# A Minibinder for an Actinomycete Copper(I)-Binding Protein

An isoleucine near the C-terminus of the target, a copper(I)-binding protein from Actinomycetes, offered a branched hydrophobic side chain between the N-terminal loop and a surface of valines, prolines and charged residues. An 88-residue minibinder was modelled against this site. All structures and outcomes here were computed, with no affinity measurements behind them.

Target sequence: MSLGMMYTAVFTGVAVTAQQDLFELTAPSTRAVVIHQVVLSQSTEVGDAQEESLSVLLRRGSSATTSGSGGGTATPARLQSGFAAAGSTVEINNTTKMSGGTITTVHSENWNVRAPLVILPPPELRIVLSPGERFTVELAATPADSFTVSGTLYFEEIGG

Starting binder: DSYESAEEYRSEFRRLFRRYGMDESEREAASIFDAIAALGREEDGDLANFYLRVFYYTFRYLAENASPDVAREFLRGVAKQARYYLRQ

Modelled complex:
């Protein structure tokens, strides 16, 4: 159960060939954003024996950071139809990563791509964005071969 | 600073509201504290403490780095969410 409004942002079946920001979320000017869960998985063809362990970083950027580019957008879905539309902007698969400002790496993990990556911290470990701050799920390593990725970002907006 | 109880947070918020000329915001904050207390009773005290910290530090951040008007808009939004939670 949550106090705020709950949303997801998703992308499905995107070919990934380089380091990139798989997700970039920008918090709206009057809401805090709590990151609840990150799920990444891949759907490369059956029988592909290539095992990779790829660095994934969760980073928080100050409001002075520059948004990345080169990807697309994901319109957040409301987890309850009575919620207001999300105020956050979510970009997906930006090949130019978030830069500038103050950037803090708050979680580092190696993803064995044969299994899904699920990051689901307890409340006291959840990353919180102040209004206007950014959050990225960064693939910080170049994959050996192109692989097809799907992702879900679960987040909560608190405030106006 | 970590806060141990809802009463400590109410006192800190009262000081914060007074500091930024927002004494009347204490009434709007009352429903927020009631919702967080209900959350702590029904779910988990750690979760309630988490929301208290989010509420306090976000409000303080906006008052210090944006403006009291933006902080007030944040607070009104949280109060609306709190009232919705309490009706559930």
């Amino acid at each position: 159960m949550s106090l705020g409004m709950m949303y997801t942002a998703v992308f499905t079946g995107v070919a990934v060939t380089a380091q990139q920001d798989l997700f970039e979320l920008t918090a709206p000017s009057t809401r805090a954003v709590v990151i609840h869960q990150v799920v990444l998985s891949q759907s490369t063809e059956v029988g592909d024996a290539q095992e990779e362990s790829l660095s994934v970083l969760l980073r928080r950027g100050s409001s002075a950071t520059t948004s990345g580019s080169g990807g697309g957008t994901a319109t957040p879905a409301r987890l309850q139809s009575g919620f207001a539309a999300a105020g956050s902007t979510v970009e997906i698969n930006n090949t130019t990563k978030m830069s500038g400002g103050t950037i803090t790496t708050v979680h580092s993990e190696n993803w064995n791509v044969r299994a899904p990556l699920v990051i689901l911290p307890p409340p006291e470990l959840r990353i919180v964005l102040s209004p206007g701050e950014r959050f990225t799920v960064e693939l910080a390593a170049t994959p050996a071969d192109s692989f097809t990725v799907s992702g879900t970002l679960y987040f909560e907006e608190i405030g106006g | 600073d970590s806060y141990e109880s809802a009463e400590e947070y109410r006192s800190e918020f009262r000081r914060l509201f007074r500091r930024y000329g927002m004494d009347e915001s204490e009434r709007e904050a009352a429903s927020i504290f009631d919702a967080i207390a209900a959350l702590g009773r029904e779910e988990d005290g750690d979760l309630a403490n988490f929301y208290l910290r989010v509420f306090y530090y976000t409000f303080r951040y906006l008052a210090e780095n944006a403006s009291p008007d933006v902080a007030r808009e944040f607070l009104r939004g949280v109060a609306k969410q709190a009232r919705y939670y309490l009706r559930q």

The binder engaged mainly through helices 3 and 4. Its Tyr51, Phe74, Val78 and Gln81 surrounded target Ile158, while its Phe50 lay against target Val34, Pro123, Arg126 and Val128. Each mutant was built from the running best, initially the starting binder, and compared with it.

## Around target Ile158 and Pro123

What Y51L+F74H did, in the prediction, was reduce binding. On binder helix 3, Tyr51 had touched target Ser2, Leu3, Glu156 and Ile158, hydrogen-bonding to Glu156 and the Leu3 backbone. Leucine reached only Leu3. On helix 4, His74 exchanged packing against target Ile158 and Gly159 for a hydrogen bond to the Thr30 backbone. Uncovering the hydrophobic Ile158 at both positions probably contributed to the loss.

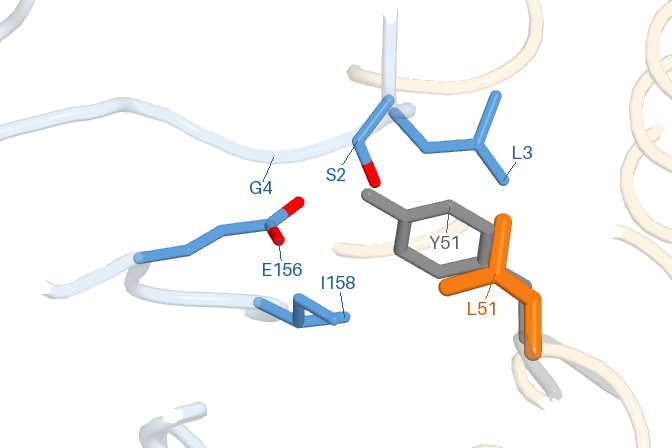
Y51L, with the old side chain in gray, the new in orange, and target Ser2, Leu3, Glu156 and Ile158 in blue. The close-ups each come from a single predicted structure, whose polar contacts are dashed; only those that persist from model to model count as bonds in the text.

For D46R+L47E, the computed verdict was beneficial. Binder Asp46, on helix 3, had lacked a steady partner, whereas arginine lay against target Pro123 and formed a salt bridge with Glu124. Binder Glu47 kept the leucine's contact with Pro123 and added a salt bridge to target Arg126. Matching these opposite charges plausibly helped, although neither substitution was tested alone. Both were carried forward.

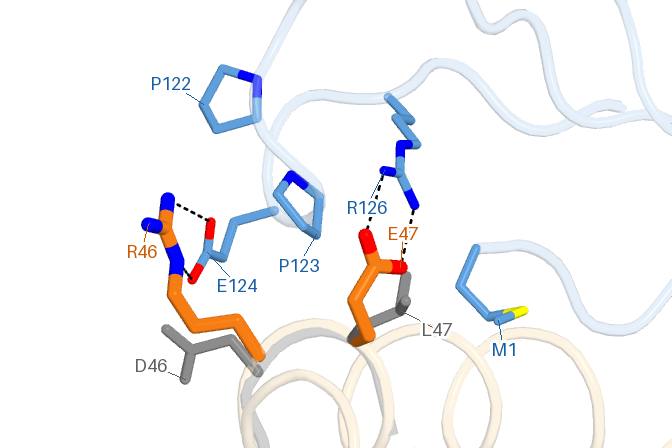
D46R+L47E beside target Pro123, Glu124 and Arg126.

The predicted interface of F50H+F74I was far worse than that of the running best. The binder could not be placed reliably, so its new contacts were unknown. Polar histidine may have suited target Val34 and Val128 poorly, and isoleucine may have failed to replace the ring against target Ile158 and Gly159.

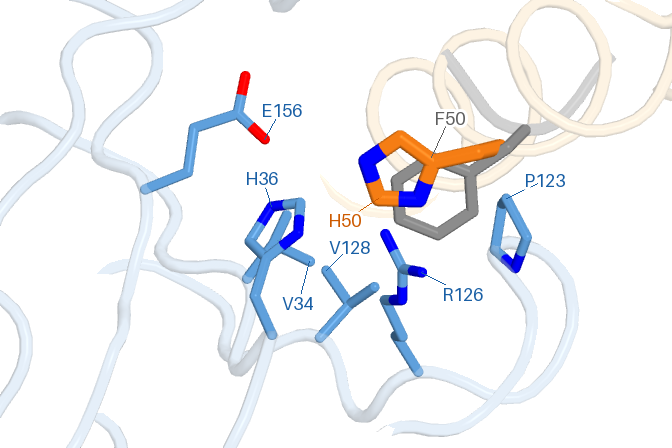
F50H among target Val34, Pro123, Arg126 and Val128.

Relative to the running best, L39A+F50M+Y51W+Y61H was predicted to reduce binding. Binder Trp51 still hydrogen-bonded to target Glu156, but both it and binder Phe74 lost target Ile158. The binder's Ala39 left target Met1, its Met50 left Val128, and its His61 left Pro131 while only grazing Ser130. The retained hydrogen bond apparently could not offset this thinner packing.

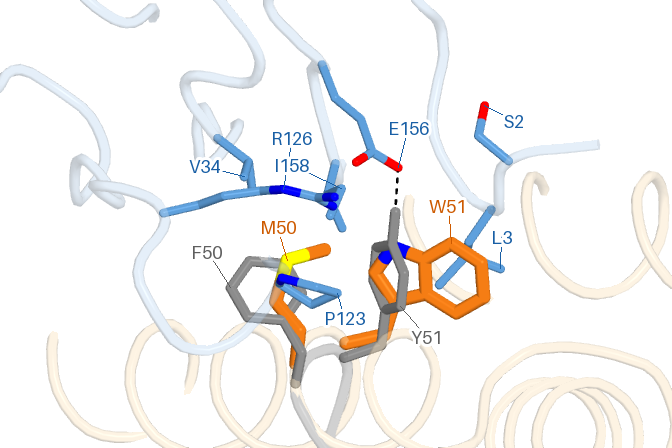
F50M+Y51W with target Leu3, Val34, Pro123, Glu156 and Ile158.

## The target's C-terminal strand and its surroundings

The modelled complex suggested that E43F+L62Q+V70I+Q81R loosened binding greatly. Binder Gln81 had rested on target Ile158 and hydrogen-bonded to the backbone of Glu157 and Gly159. The longer arginine merely brushed target Leu3, Gly4 and Phe83. Elsewhere in the binder, Phe43 kept target Met1, Gln62 kept Pro131 and bonded to the Ser29 backbone, and Ile70 had no steady partner. Losing the amide at position 81, which can both donate and accept hydrogen bonds, was a plausible cause.

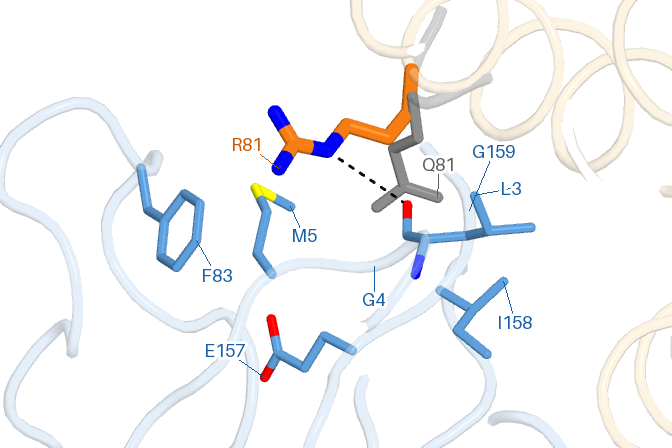
Q81R near target Leu3, Gly4, Phe83, Glu157 and Gly159.

Much weaker binding was computed for E47D+Y61L+L62E+Q81N. No dependable binding arrangement emerged. Aspartate and asparagine each shortened a side chain by one methylene, perhaps putting target Arg126 and the C-terminal backbone out of reach. The other substitutions removed a ring and introduced a charge beside target Pro131.

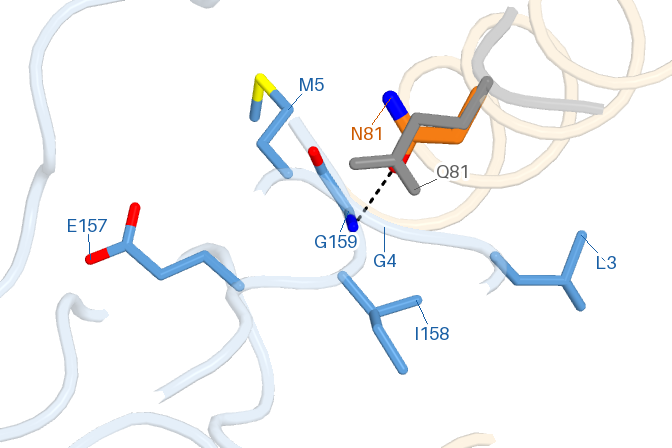
Q81N beside target Glu157, Ile158 and Gly159.

What L39V+E43K+F50M+E73D did, essentially, was leave predicted binding as it was, and it was not kept. Binder Met50 held target Val34 and Pro123 but lost Arg126 and Val128. The binder's Val39 and Asp73 lost target Met1 and Thr30, respectively, and its Glu47 salt bridge disappeared. New contacts may have compensated, as binder Lys43 hydrogen-bonded to the target Met1 backbone, and binder Tyr85 and Gln88 gained packing at the target's N-terminus.

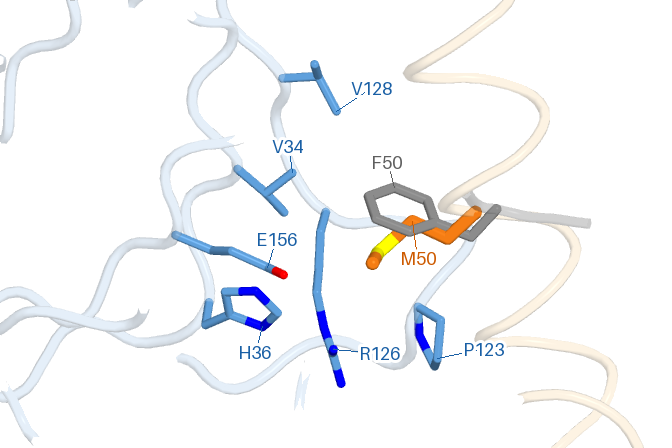
F50M among target Val34, Pro123, Arg126 and Val128.

The predicted verdict on E73R+Q81N was detrimental. Binder Asn81 gave up the glutamine's backbone hydrogen bonds and only skimmed target Leu3, Gly4 and Met5. Binder Arg73 retained just a slight contact with target Thr30. Because asparagine preserved the amide, the result suggested that reach mattered as well as chemistry, though E73R could have shared the cost.

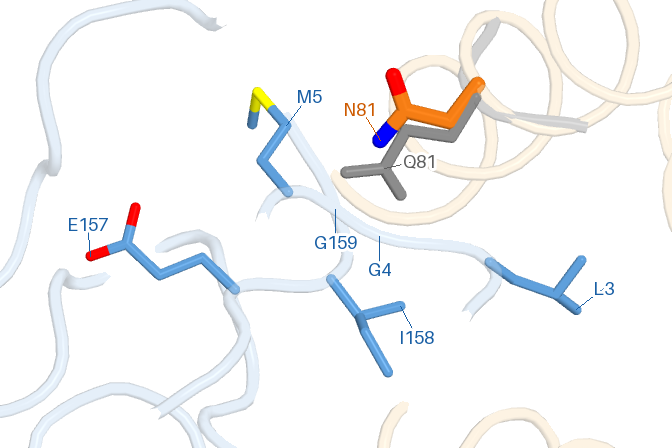
Q81N with target Leu3, Gly4, Met5, Glu157 and Gly159.

## Target Leu3 and the Glu124 edge

The predicted interface of Y51F+R53K was about equal to that of the running best, which was retained. Binder Phe51 lost the tyrosine's hydrogen bonds but stayed against target Leu3 and Ile158, while binder Lys53 gave up a marginal contact with target Glu124. The ring therefore seemed more important than its hydroxyl, although new packing of binder Ala35 and Leu39 on target Leu3 may have helped.

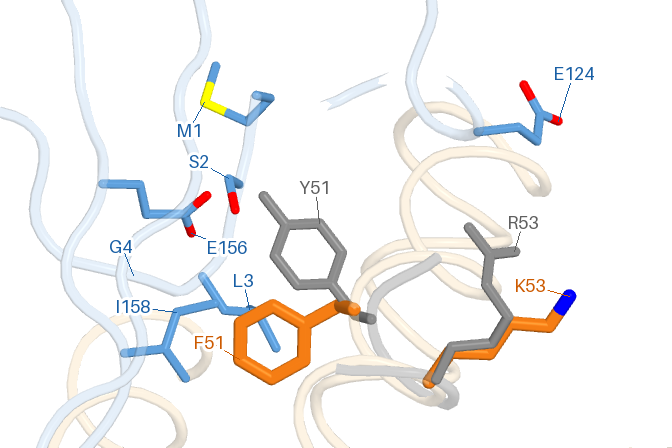
Y51F+R53K with target Leu3, Glu124, Glu156 and Ile158.

R46F+V78T did essentially nothing to predicted binding and was not carried forward. Binder Phe46 lost the salt bridge and scarcely reached target Pro123 and Glu124. Binder Thr78, similar to valine in shape, still lay against target Ile158. The bridge to Glu124 thus appeared dispensable in this setting.

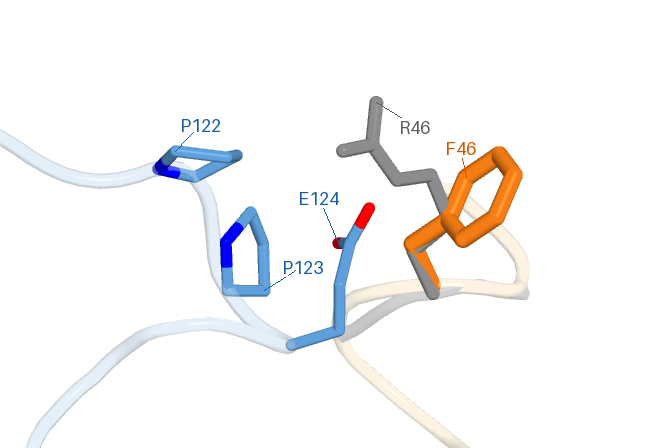
R46F beside target Pro122, Pro123 and Glu124.

## The loop at target Pro131

Modelling suggested that Y61H+L62F loosened binding. Late in binder helix 3, His61 kept target Pro131 but lost Ser130. Binder Phe62 kept Pro131 and extended to target Thr30, which binder Glu73 no longer touched. The bulkier side chain may simply have traded one contact for another, leaving the loss at position 61 uncompensated.

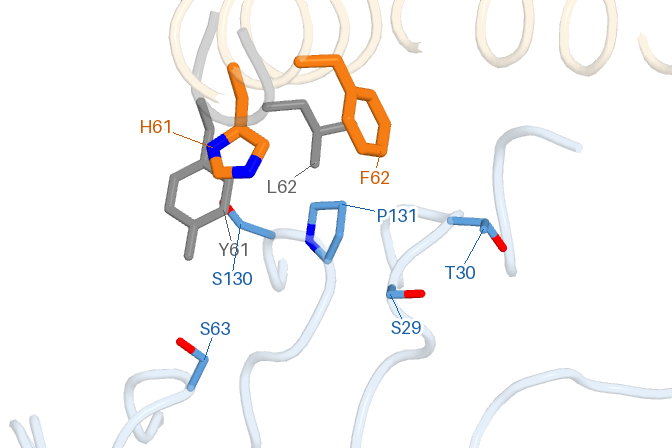
Y61H+L62F near target Thr30, Ser130 and Pro131.

Far weaker binding was computed for E47P+T58I+Y61F+Y85E. The complex was too uncertain for contacts to be assigned. Proline could have distorted binder helix 3, and isoleucine could have crowded the place where binder Thr58 had met target Ala32 and Pro131. Glutamate also put a charge where binder Tyr85 had covered the target's hydrophobic Met1 and Leu3.

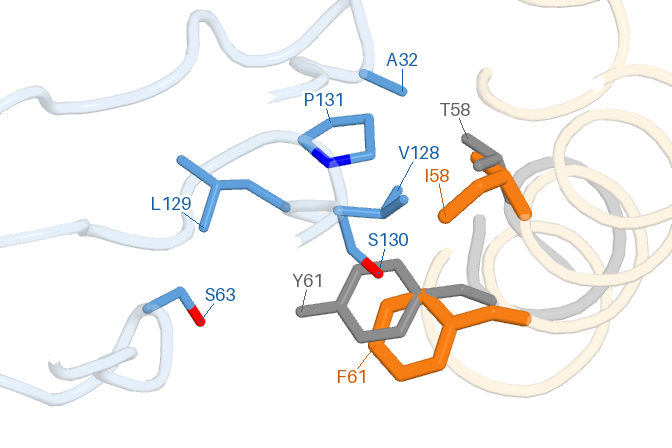
T58I+Y61F with target Ala32, Val128, Ser130 and Pro131.

What L62I+E73D did was reduce predicted binding. Binder Ile62 still touched target Pro131, while the shorter Asp73 of the binder only grazed target Thr30 and Gly160. The contacts did not clearly explain the loss, especially as E73D had appeared earlier in a neutral mutant.

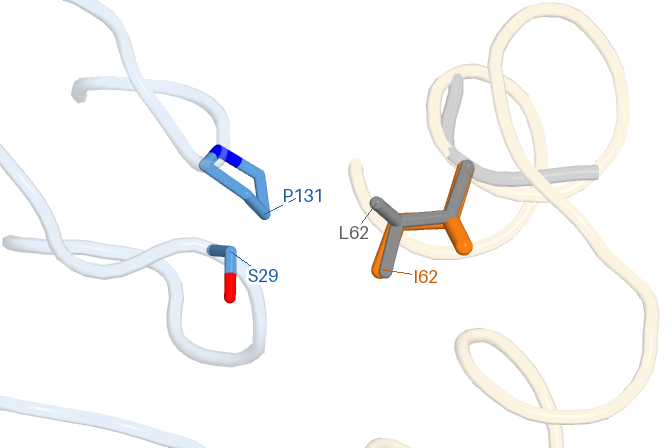
L62I beside target Ser29 and Pro131.

## Target Ser29 and the chain termini

For D44S+A63L+V70K+Y85F, the computed verdict was beneficial. On binder helix 4, Val70 had hardly reached target Ser29 and Thr30, whereas the longer lysine hydrogen-bonded to the first and lay against the second. Binder Phe85 kept target Met1 but lost Leu3, and binder positions 44 and 63 made no steady contact before or after. Lysine's reach into this polar loop offered the most visible explanation, but its effect was not isolated. All four substitutions were carried forward.

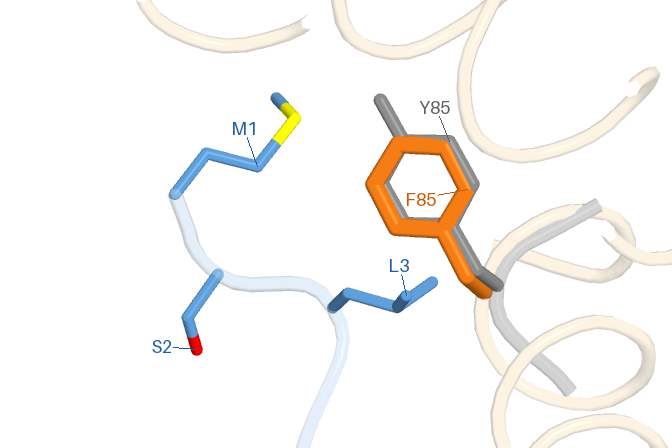
Y85F near target Met1, Ser2 and Leu3.

The predicted interface of E42K+E47G+L62F+Q81K was far worse than that of the new running best. Binder Lys81 abandoned the target's C-terminal backbone for Leu3. The binder's Gly47 lost the salt bridge to target Arg126 and its Lys42 left Met1, although its Phe62 added Thr30. Lost polar contacts, together with a flexible glycine in helix 3, probably outweighed that addition.

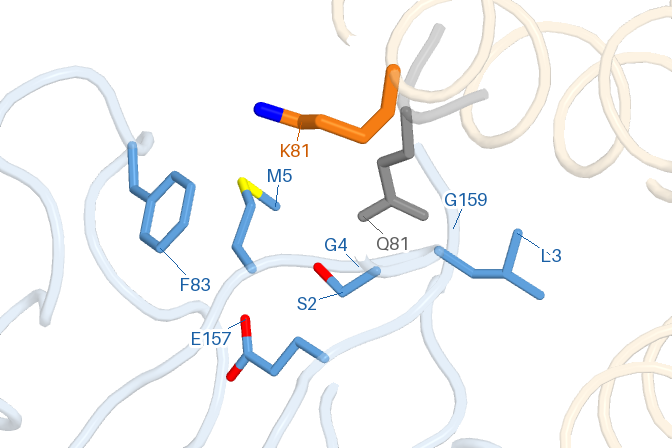
Q81K with target Leu3, Gly4, Glu157 and Gly159.

## The whole interface

The best design overall carried D44S+D46R+L47E+A63L+V70K+Y85F. It was predicted to bind better than the starting binder, and its interface was modelled with confidence.

Final binder: DSYESAEEYRSEFRRLFRRYGMDESEREAASIFDAIAALGREESGREANFYLRVFYYTFRYLLENASPDKAREFLRGVAKQARYFLRQ

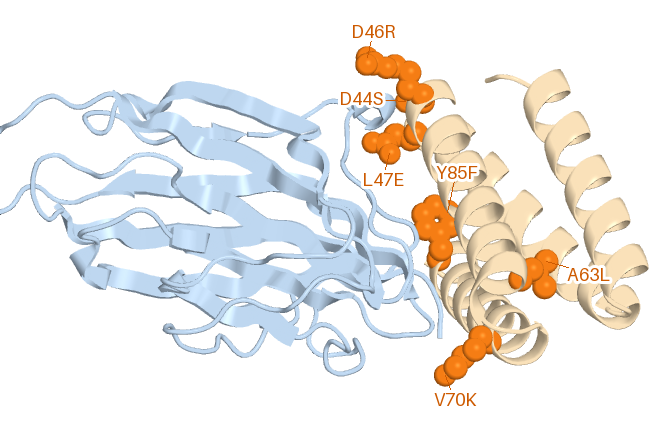
The final complex, with the target in pale blue, the binder in pale orange and side chains that differ from the start as orange spheres.

The predictions favored a hydrophobic center bordered by polar side chains long enough to reach their partners. Because every mutant combined substitutions, preferences at single positions remained inferences. Binder position 51 suited tyrosine or phenylalanine against target Leu3 and Ile158. Position 50 suited phenylalanine against target Val34 and Pro123, with methionine tolerated in one combination. Binder Phe74 and Gln81 were best retained at the target's C-terminus, as were binder Tyr61 and Leu62 at target Pro131. At the rim, the favored combinations placed binder Arg46 opposite target Glu124, Glu47 opposite Arg126, and Lys70 beside Ser29, although each salt bridge was lost in a neutral mutant.

The predictions disfavored combinations that replaced the glutamine at binder position 81, drew position 51 away from target Ile158, altered the side chains covering target Pro131, or put proline or glycine at position 47 in helix 3.